# A nanobody against the helical face of a DUF4158 protein

The surface covered by this nanobody was mostly helical, with a greasy stretch of leucine, isoleucine and phenylalanine side chains among polar and charged neighbors. It belongs to a DUF4158 domain-containing protein from a Poribacteria bacterium, and the sequence here may be just one domain of it.

Target: MPKPTASTTYFFTQAEHEILKSICAYMVGVPCDTALDIPVITIDTFVKQLPKTLRTQLRFALFLFQWAPVIFIGKLRHFTQLDPPDAVRYIDTWAKSRLGVRRKLFRGLRDIAFLGYYSAR

Starting nanobody: QVQLVESGGALVQPGGSLRLSCAASGFTFNIPIMRWYRQAPGKEREWVAGINYIIDTTSYEDSVKGRFTISRDDARNTVYLQMNSLKPEDTAVYYCAAFVVDYGGFFSLYEYWGQGTQVTVSS

Folding the sequences together gives this model.
Amino acid sequence: MPKPTASTTYFFTQAEHEILKSICAYMVGVPCDTALDIPVITIDTFVKQLPKTLRTQLRFALFLFQWAPVIFIGKLRHFTQLDPPDAVRYIDTWAKSRLGVRRKLFRGLRDIAFLGYYSAR
Amino acid sequence: QVQLVESGGALVQPGGSLRLSCAASGFTFNIPIMRWYRQAPGKEREWVAGINYIIDTTSYEDSVKGRFTISRDDARNTVYLQMNSLKPEDTAVYYCAAFVVDYGGFFSLYEYWGQGTQVTVSS
């Protein structure tokens, strides 16, 4: 389900799909498994329709979110590699950040996860 | 002045049919997802059906599959719920919901609800 058909071109890479799937899992409170494939495909399809600047900002937000746990919780693991307690703590640092831009990025990632999830339900 | 208005609710006999309408007005953003919910007296609101315009799919709660059909008329910006083979347990207030994306900032998802339309299935 996450793999493209011959007529389908994804905007995000497979690695970025895994980041989105993990974000969806934590934001919604569900297992990170194949049930999230349709949500992630929906997000990708929607993002392809967005202005180029927003697409680039979303890609950059995913990159930051994946790579920044060392900065914010001191773990030498990417977000998708964090154990659940560490991932929850890491997510909380974004939600409660004193930096408005971090809170805005968090809310955007949360809302895009909800868009994907409500597409299936 | 975004507005969703449901209509078409009525009293019908078991086995009957109804077509609900949800007219959407005042939306200047994309409406990627529209959904129908219902709430029976003394119960929590439950999802019934959804239409996902992002990947062109429809979805239904198990108890209504094969009986209910969601559809859209893009020219009228209206979503319909065709309800066939109605049962007394379908009695509820039916609500239309729209999930709308705003790009004015980074990314925001807003939900909008109509006021509901009463469907009563009784002899």

Residues are numbered sequentially along each chain, without an antibody numbering scheme. The nanobody's three binding loops divided the surface between them. CDR1 lay by target L115, Y118, S119 and R121, CDR2 by T42, T45 and S119, and CDR3 across the region around F46, L54, L58 and D111.

All structures here were modeled, so every effect on binding is a prediction and not a measurement. Each mutant was built on the best design so far and compared with it.

## 1. N52Y

N52Y was expected to reduce affinity sharply. In CDR2, N52 had rested against target S119 and hydrogen-bonded to its backbone. The mutant could not be placed reliably on the target, but a tyrosine ring was plausibly too large for a spot that suited a short amide.

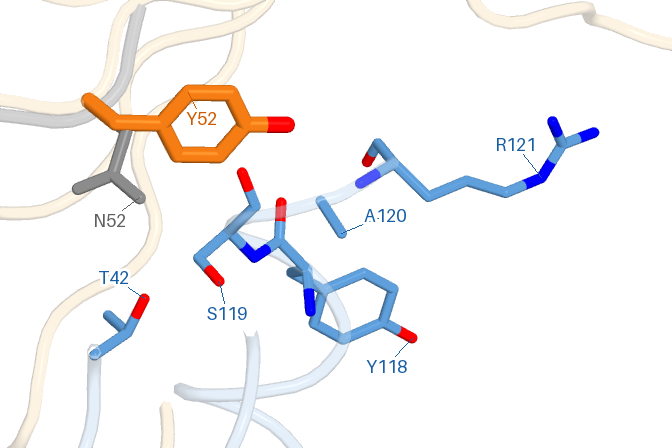
N52Y laid onto the earlier design's pose, with the old side chain in gray, the new one in orange and target residues, including T42 and S119, in blue. Here and below, any dashes link polar atoms that lie close in one sampled model; a bond that most other predictions lack is treated as absent in the text.

## 2. F99V+F106M

A large loss of affinity was predicted for F99V+F106M. Within CDR3, F99 had only grazed target Y118, whereas F106 had nestled among L54, Q57, L58, K104, L105 and G108. The new contacts were uncertain. Losing the well-surrounded ring at 106 seems the likelier cause, though the pair did not separate the two effects.

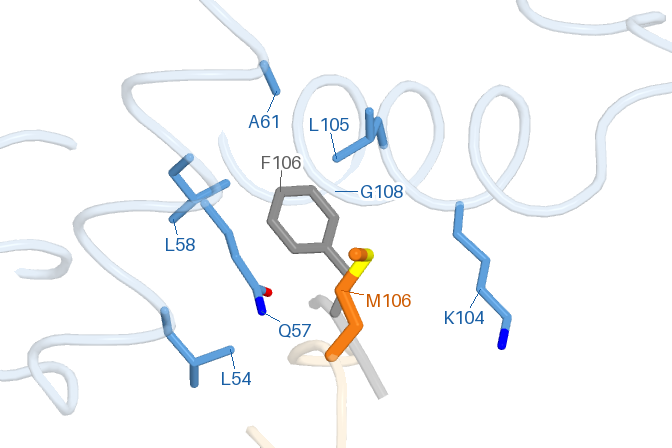
F106M among target L54, Q57, L58 and L105.

## 3. R35K

R35K was expected to leave affinity about the same. R35, in CDR1, had leaned on target Y118 and hydrogen-bonded to the backbone of R121. Lysine bonded to the backbones of both and lay against R121, while contacts shifted around binder I55 and F107. Either long, positive side chain apparently could serve as the donor. With no clear gain, R35 stayed.

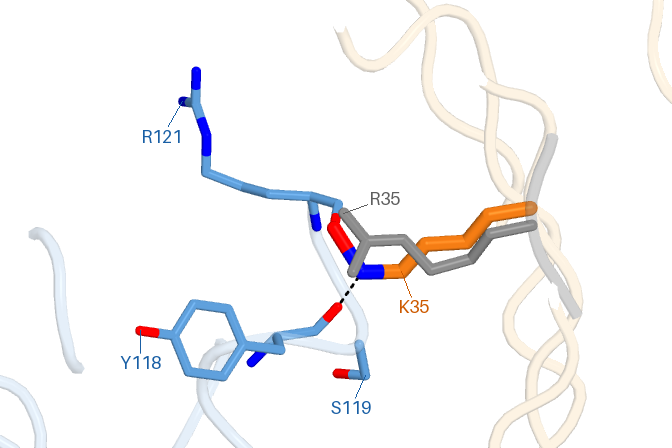
R35K beside target Y118, S119 and R121.

## 4. I33L+L109V

Together, I33L+L109V were expected to reduce affinity. I33 in CDR1 had touched target L115 and S119. L109 in CDR3 had met D111, F114 and L115, with a hydrogen bond from its own backbone to D111. No dependable pose emerged. Both swaps preserved hydrophobic character, so altered branching or reach may have mattered at one site or both.

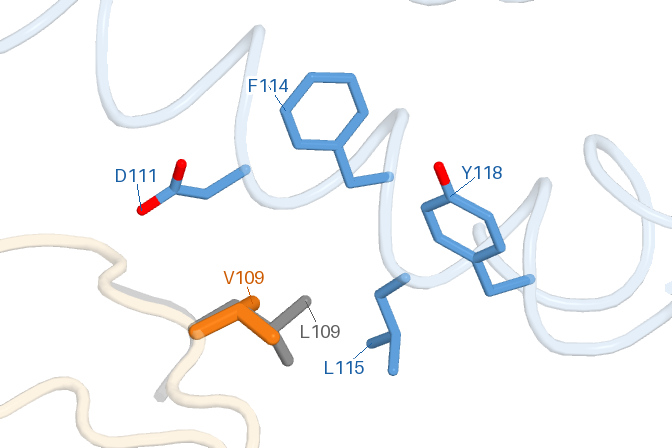
L109V near target D111, F114, L115 and Y118.

## 5. F106L

On its own, F106L brought a steep drop in predicted affinity. The phenylalanine had occupied the space between target L54, Q57 and L58 on one helix and K104, L105 and G108 on another. Where leucine would sit was unclear. Since it is also greasy, the result suggests that the site needed the size or flat shape of the ring.

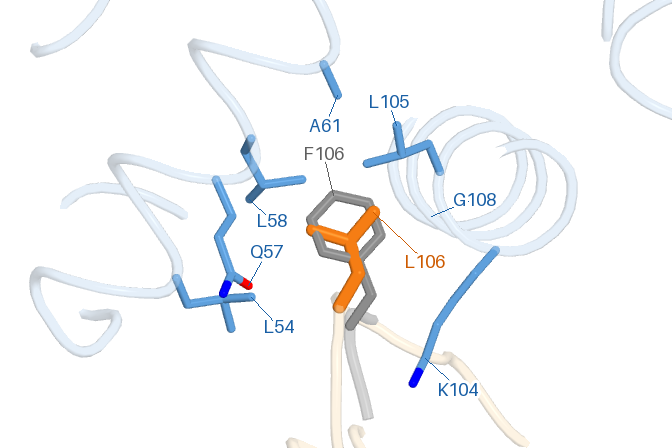
F106L with target L54, L58, K104, L105 and G108.

## 6. Y103R+F107E

Y103R+F107E was expected to reduce affinity greatly. In CDR3, Y103 had covered target F46, L50 and L54, and F107 had contacted F46, D111 and I112. The mutant's binding mode was unresolved. Charges are costly to bury against a mostly nonpolar surface, and the glutamate may also have been repelled by target D111.

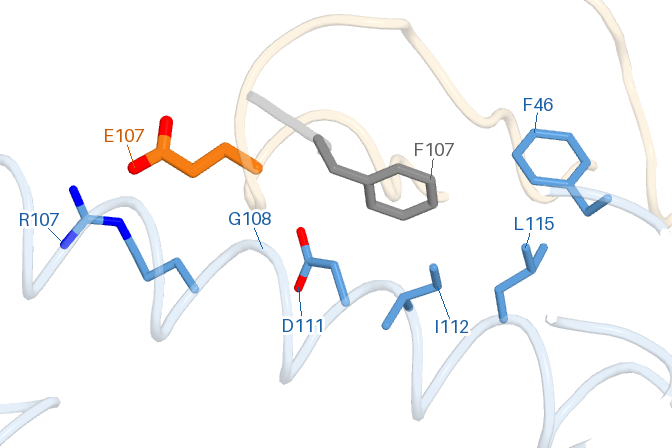
F107E laid onto the earlier design's pose, near target F46, D111 and I112.

## 7. F107I

F107I was expected to enhance affinity. Where phenylalanine had touched target F46, D111 and I112, isoleucine kept I112 and reached L58. A compact, branched side chain may have fitted these aliphatic neighbors better. Binder R35 also came close to the like-charged target R121, evidently without canceling the benefit. This mutant became the best design so far.

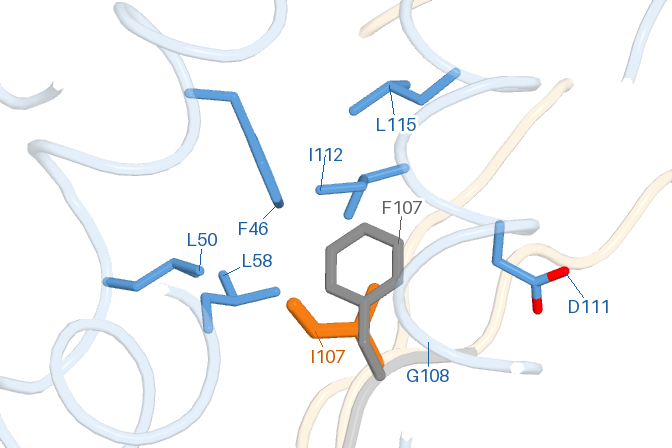
F107I among target F46, L58, D111 and I112.

## 8. V101N+F106Y+I107Y

Predicted affinity fell heavily with V101N+F106Y+I107Y. In CDR3, V101 had lain against target F46 and L115, F106 between the helices, and I107 against L58 and I112. The mutant had no trustworthy placement. Each mutation brought a polar group to a largely greasy site, a plausible liability, but none could be blamed individually.

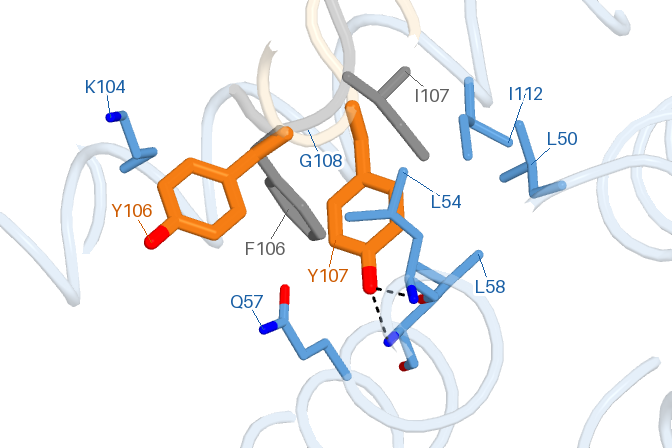
I107Y and F106Y with target L54, L58, G108 and I112.

## 9. F99I+Y103F+F106L

F99I+Y103F+F106L was expected to weaken binding severely. Binder F99 had been resting on target Y118, Y103 on F46, L50 and L54, and F106 in its pocket by L58 and L105. Their replacements could not be located with confidence. F106L had already been damaging alone and could account for this result, leaving the other two mutations unjudged.

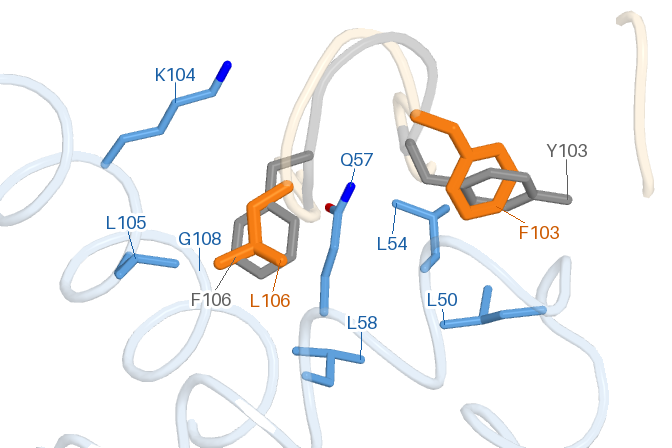
F106L and Y103F near target L50, L54, L58 and L105.

## 10. V101L+I107F+E111L

For V101L+I107F+E111L, the prediction was much lower affinity. V101 had contacted target F46 and L115, and I107 had contacted L58 and I112, while binder E111 in CDR3 had no lasting partner. The new arrangement was uncertain. I107F undid the earlier gain, and a longer side chain at 101 may have added crowding.

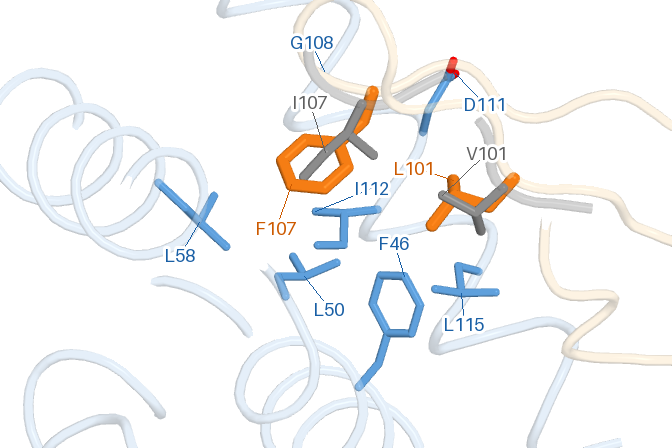
I107F and V101L beside target F46, L58, I112 and L115.

## 11. N52D+I55V

The CDR2 pair N52D+I55V was expected to reduce affinity substantially. N52 had hydrogen-bonded to both the backbone and side chain of target S119, which aspartate merely brushed. Valine lost the contact between I55 and target T45, and binder V101 slipped off L115. Aspartate lacks asparagine's hydrogen-bond donor, which may explain the missing bonds, although the shorter residue at 55 could share the blame.

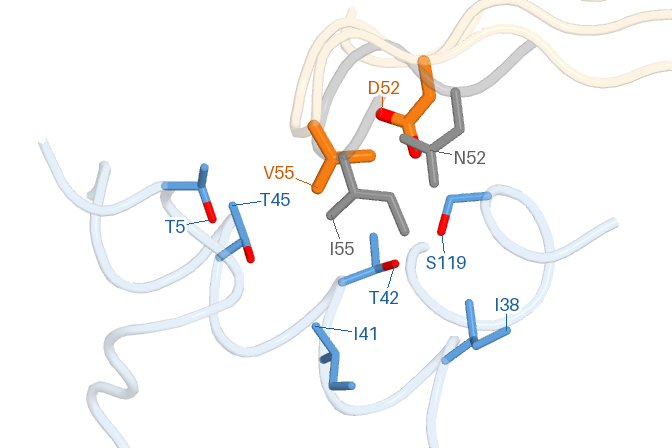
I55V and N52D with target I41, T42, T45 and S119.

## 12. V101Y+F106M

With V101Y+F106M, expected affinity plunged. The small V101 had fitted against target F46 and L115, and F106 had filled the pocket lined by L54, L58 and L105. Modeling did not settle on a pose. Tyrosine may have been too bulky, and methionine again featured in a poor result, though it was never tested alone.

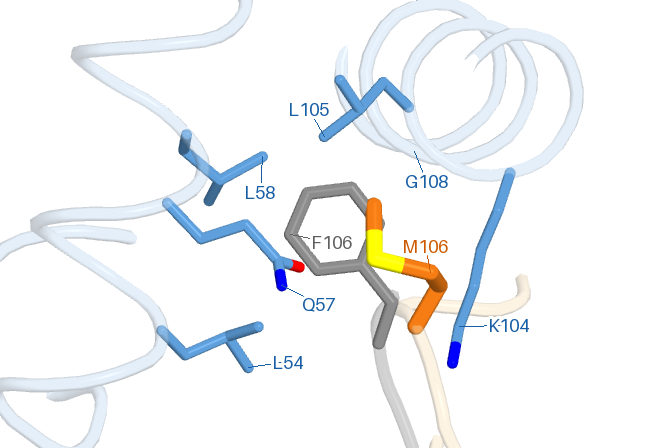
F106M surrounded by target L54, Q57, L58, K104, L105 and G108.

## 13. E111R

E111R made little difference to predicted affinity. Neither glutamate nor arginine held a steady contact with the target from this CDR3 position, which probably explains why a full charge reversal was tolerated. The best design so far kept E111.

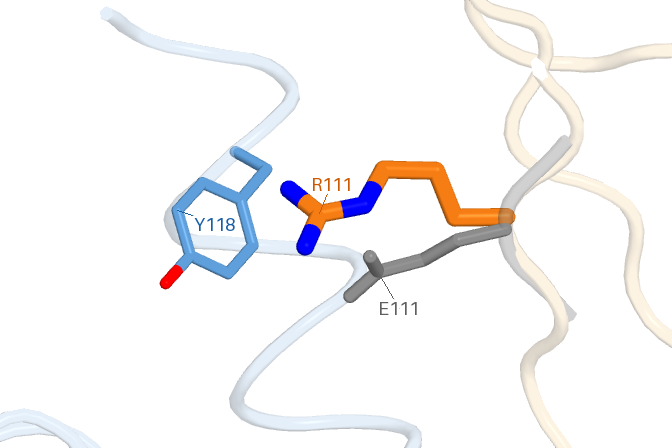
E111R shown with target Y118.

## 14. R35L+I107W

R35L+I107W was expected to reduce affinity drastically. R35 had touched target Y118 and bonded to the backbone of R121, while I107 had sat against L58 and I112. No reliable complex showed what replaced those contacts. Leucine removed a like-charge pairing with R121, but its side chain cannot hydrogen-bond, and tryptophan may have overfilled the space at 107.

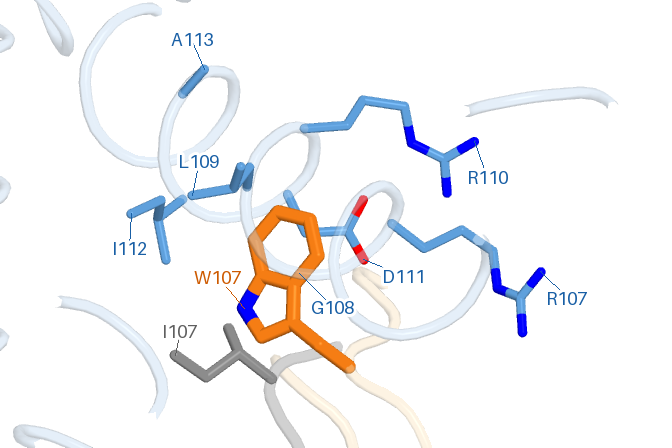
I107W laid onto the earlier design's pose, by target G108, D111 and I112.

## 15. D56G+F99Y

Enhanced affinity was predicted for D56G+F99Y. Position 56 in CDR2 had no persistent target contact before or after, and tyrosine at 99 lay against target Y118 as phenylalanine had. The contacts therefore did not explain the gain. Removing a charge, freeing the loop backbone or adding a hydroxyl might each have helped. Both mutations were carried forward.

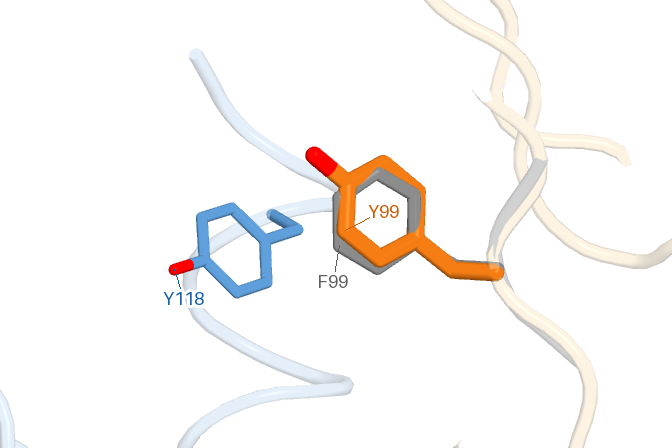
F99Y next to target Y118.

## 16. I55G+V101I+Y103R

I55G+V101I+Y103R was expected to cost a great deal of affinity. I55 had covered target I41 and T45, V101 had met F46 and L115, and Y103 had lain over L50, P51 and L54. The mutant's pose remained in doubt. Glycine left no side chain for packing, and arginine brought charge to a nonpolar patch. Either could have hurt, as could the extra bulk at 101.

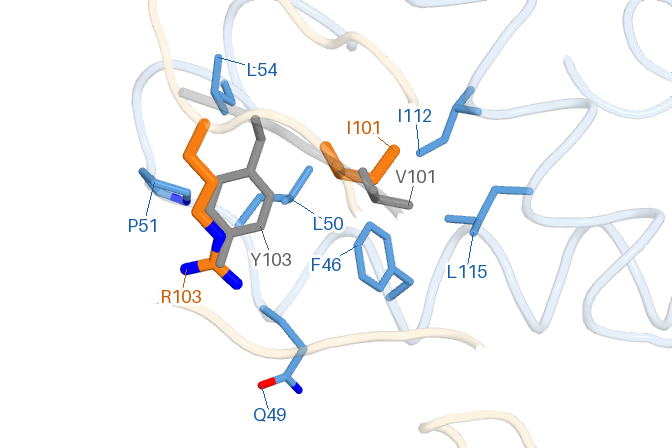
Y103R and V101I near target F46, L50, P51, L54 and L115.

## 17. P32V+G104S+E111R

P32V+G104S+E111R was expected to enhance affinity. In CDR1, P32 no longer had a steady target contact, whereas valine reached L115. Position 104 in CDR3 had none as either glycine or serine, and the previously unengaged position 111 now just skimmed target Y118. The new hydrophobic contact is an appealing explanation, especially as E111R alone had been neutral, but P32V was never isolated. All three joined the best design so far.

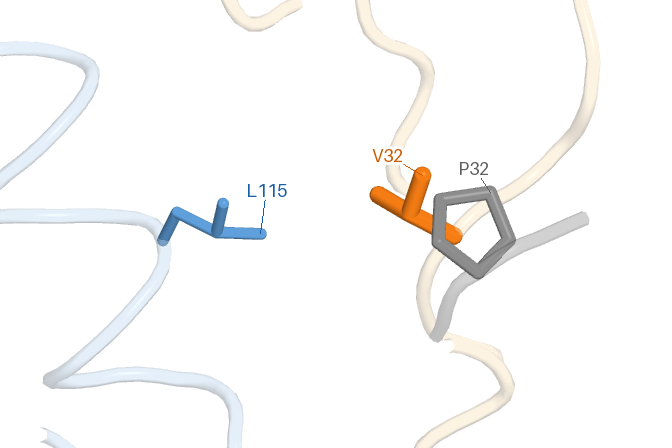
P32V next to target L115.

## 18. L109Y

L109Y led to a large reduction in expected affinity. Leucine had contacted target D111 and F114, with a backbone hydrogen bond to D111. Tyrosine retained all of this and added L115 and Y118, so the contacts did not account for the loss. The larger ring may have strained the fit or buried its hydroxyl unfavorably. L109 was retained.

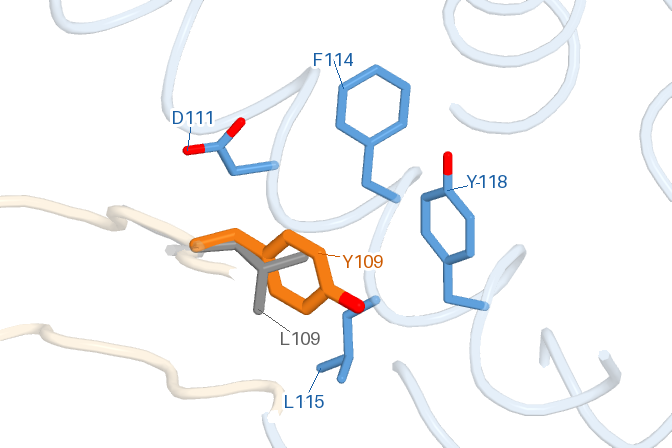
L109Y among target D111, F114, L115 and Y118.

## What this target wants from a binder

The best design overall was mutant 17, which carried P32V+D56G+F99Y+G104S+F107I+E111R. Its interface was modeled with confidence, and it was expected to bind far more strongly than the starting nanobody.

Final nanobody: QVQLVESGGALVQPGGSLRLSCAASGFTFNIVIMRWYRQAPGKEREWVAGINYIIGTTSYEDSVKGRFTISRDDARNTVYLQMNSLKPEDTAVYYCAAYVVDYSGFISLYRYWGQGTQVTVSS

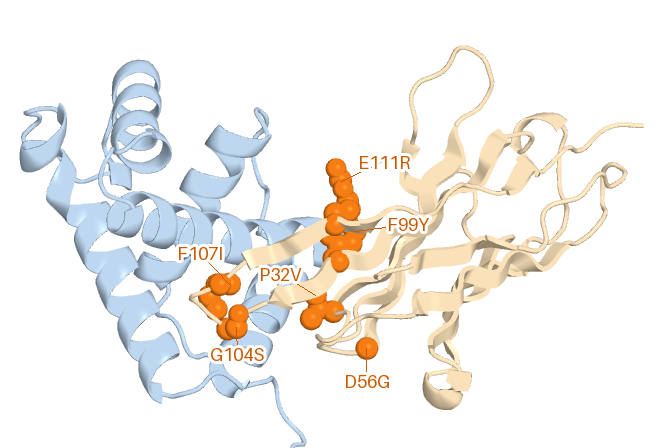
The whole final complex, with the target in pale blue, the binder in pale orange and the side chains that differ from the start as orange spheres.

The predictions favor a closely fitted hydrophobic core in CDR3. That means phenylalanine at 106, between the helices bearing target L58 and L105, since every mutant that replaced it fared much worse. At 107, facing target L50, L58 and I112, isoleucine was preferred to phenylalanine. At 109, leucine was preferred to tyrosine, lying on target F114 with its backbone bonded to D111. V101 on target F46 and Y103 over L50, P51 and L54 completed the core, although both were only varied in combinations.

Around that core, the models favor aliphatic side chains at 32 and 33 against target L115, isoleucines at 54 and 55 near T45, and an aromatic ring at 99 against Y118. Support here is less direct, as I54 was never varied and the others never changed alone. The polar contacts call for a long, positive donor at 35, aimed at the backbone of target R121, and a small neutral amide at 52, which bonded to target S119 earlier and T42 in the final model.

The predictions argue against extra bulk at 52 or 109 and, more tentatively, against new charged or polar groups in the core. Even a conservative swap, or one that touched more of the target, could sharply lower predicted affinity, so hydrophobic side chains are best chosen for their shape as well as their chemistry.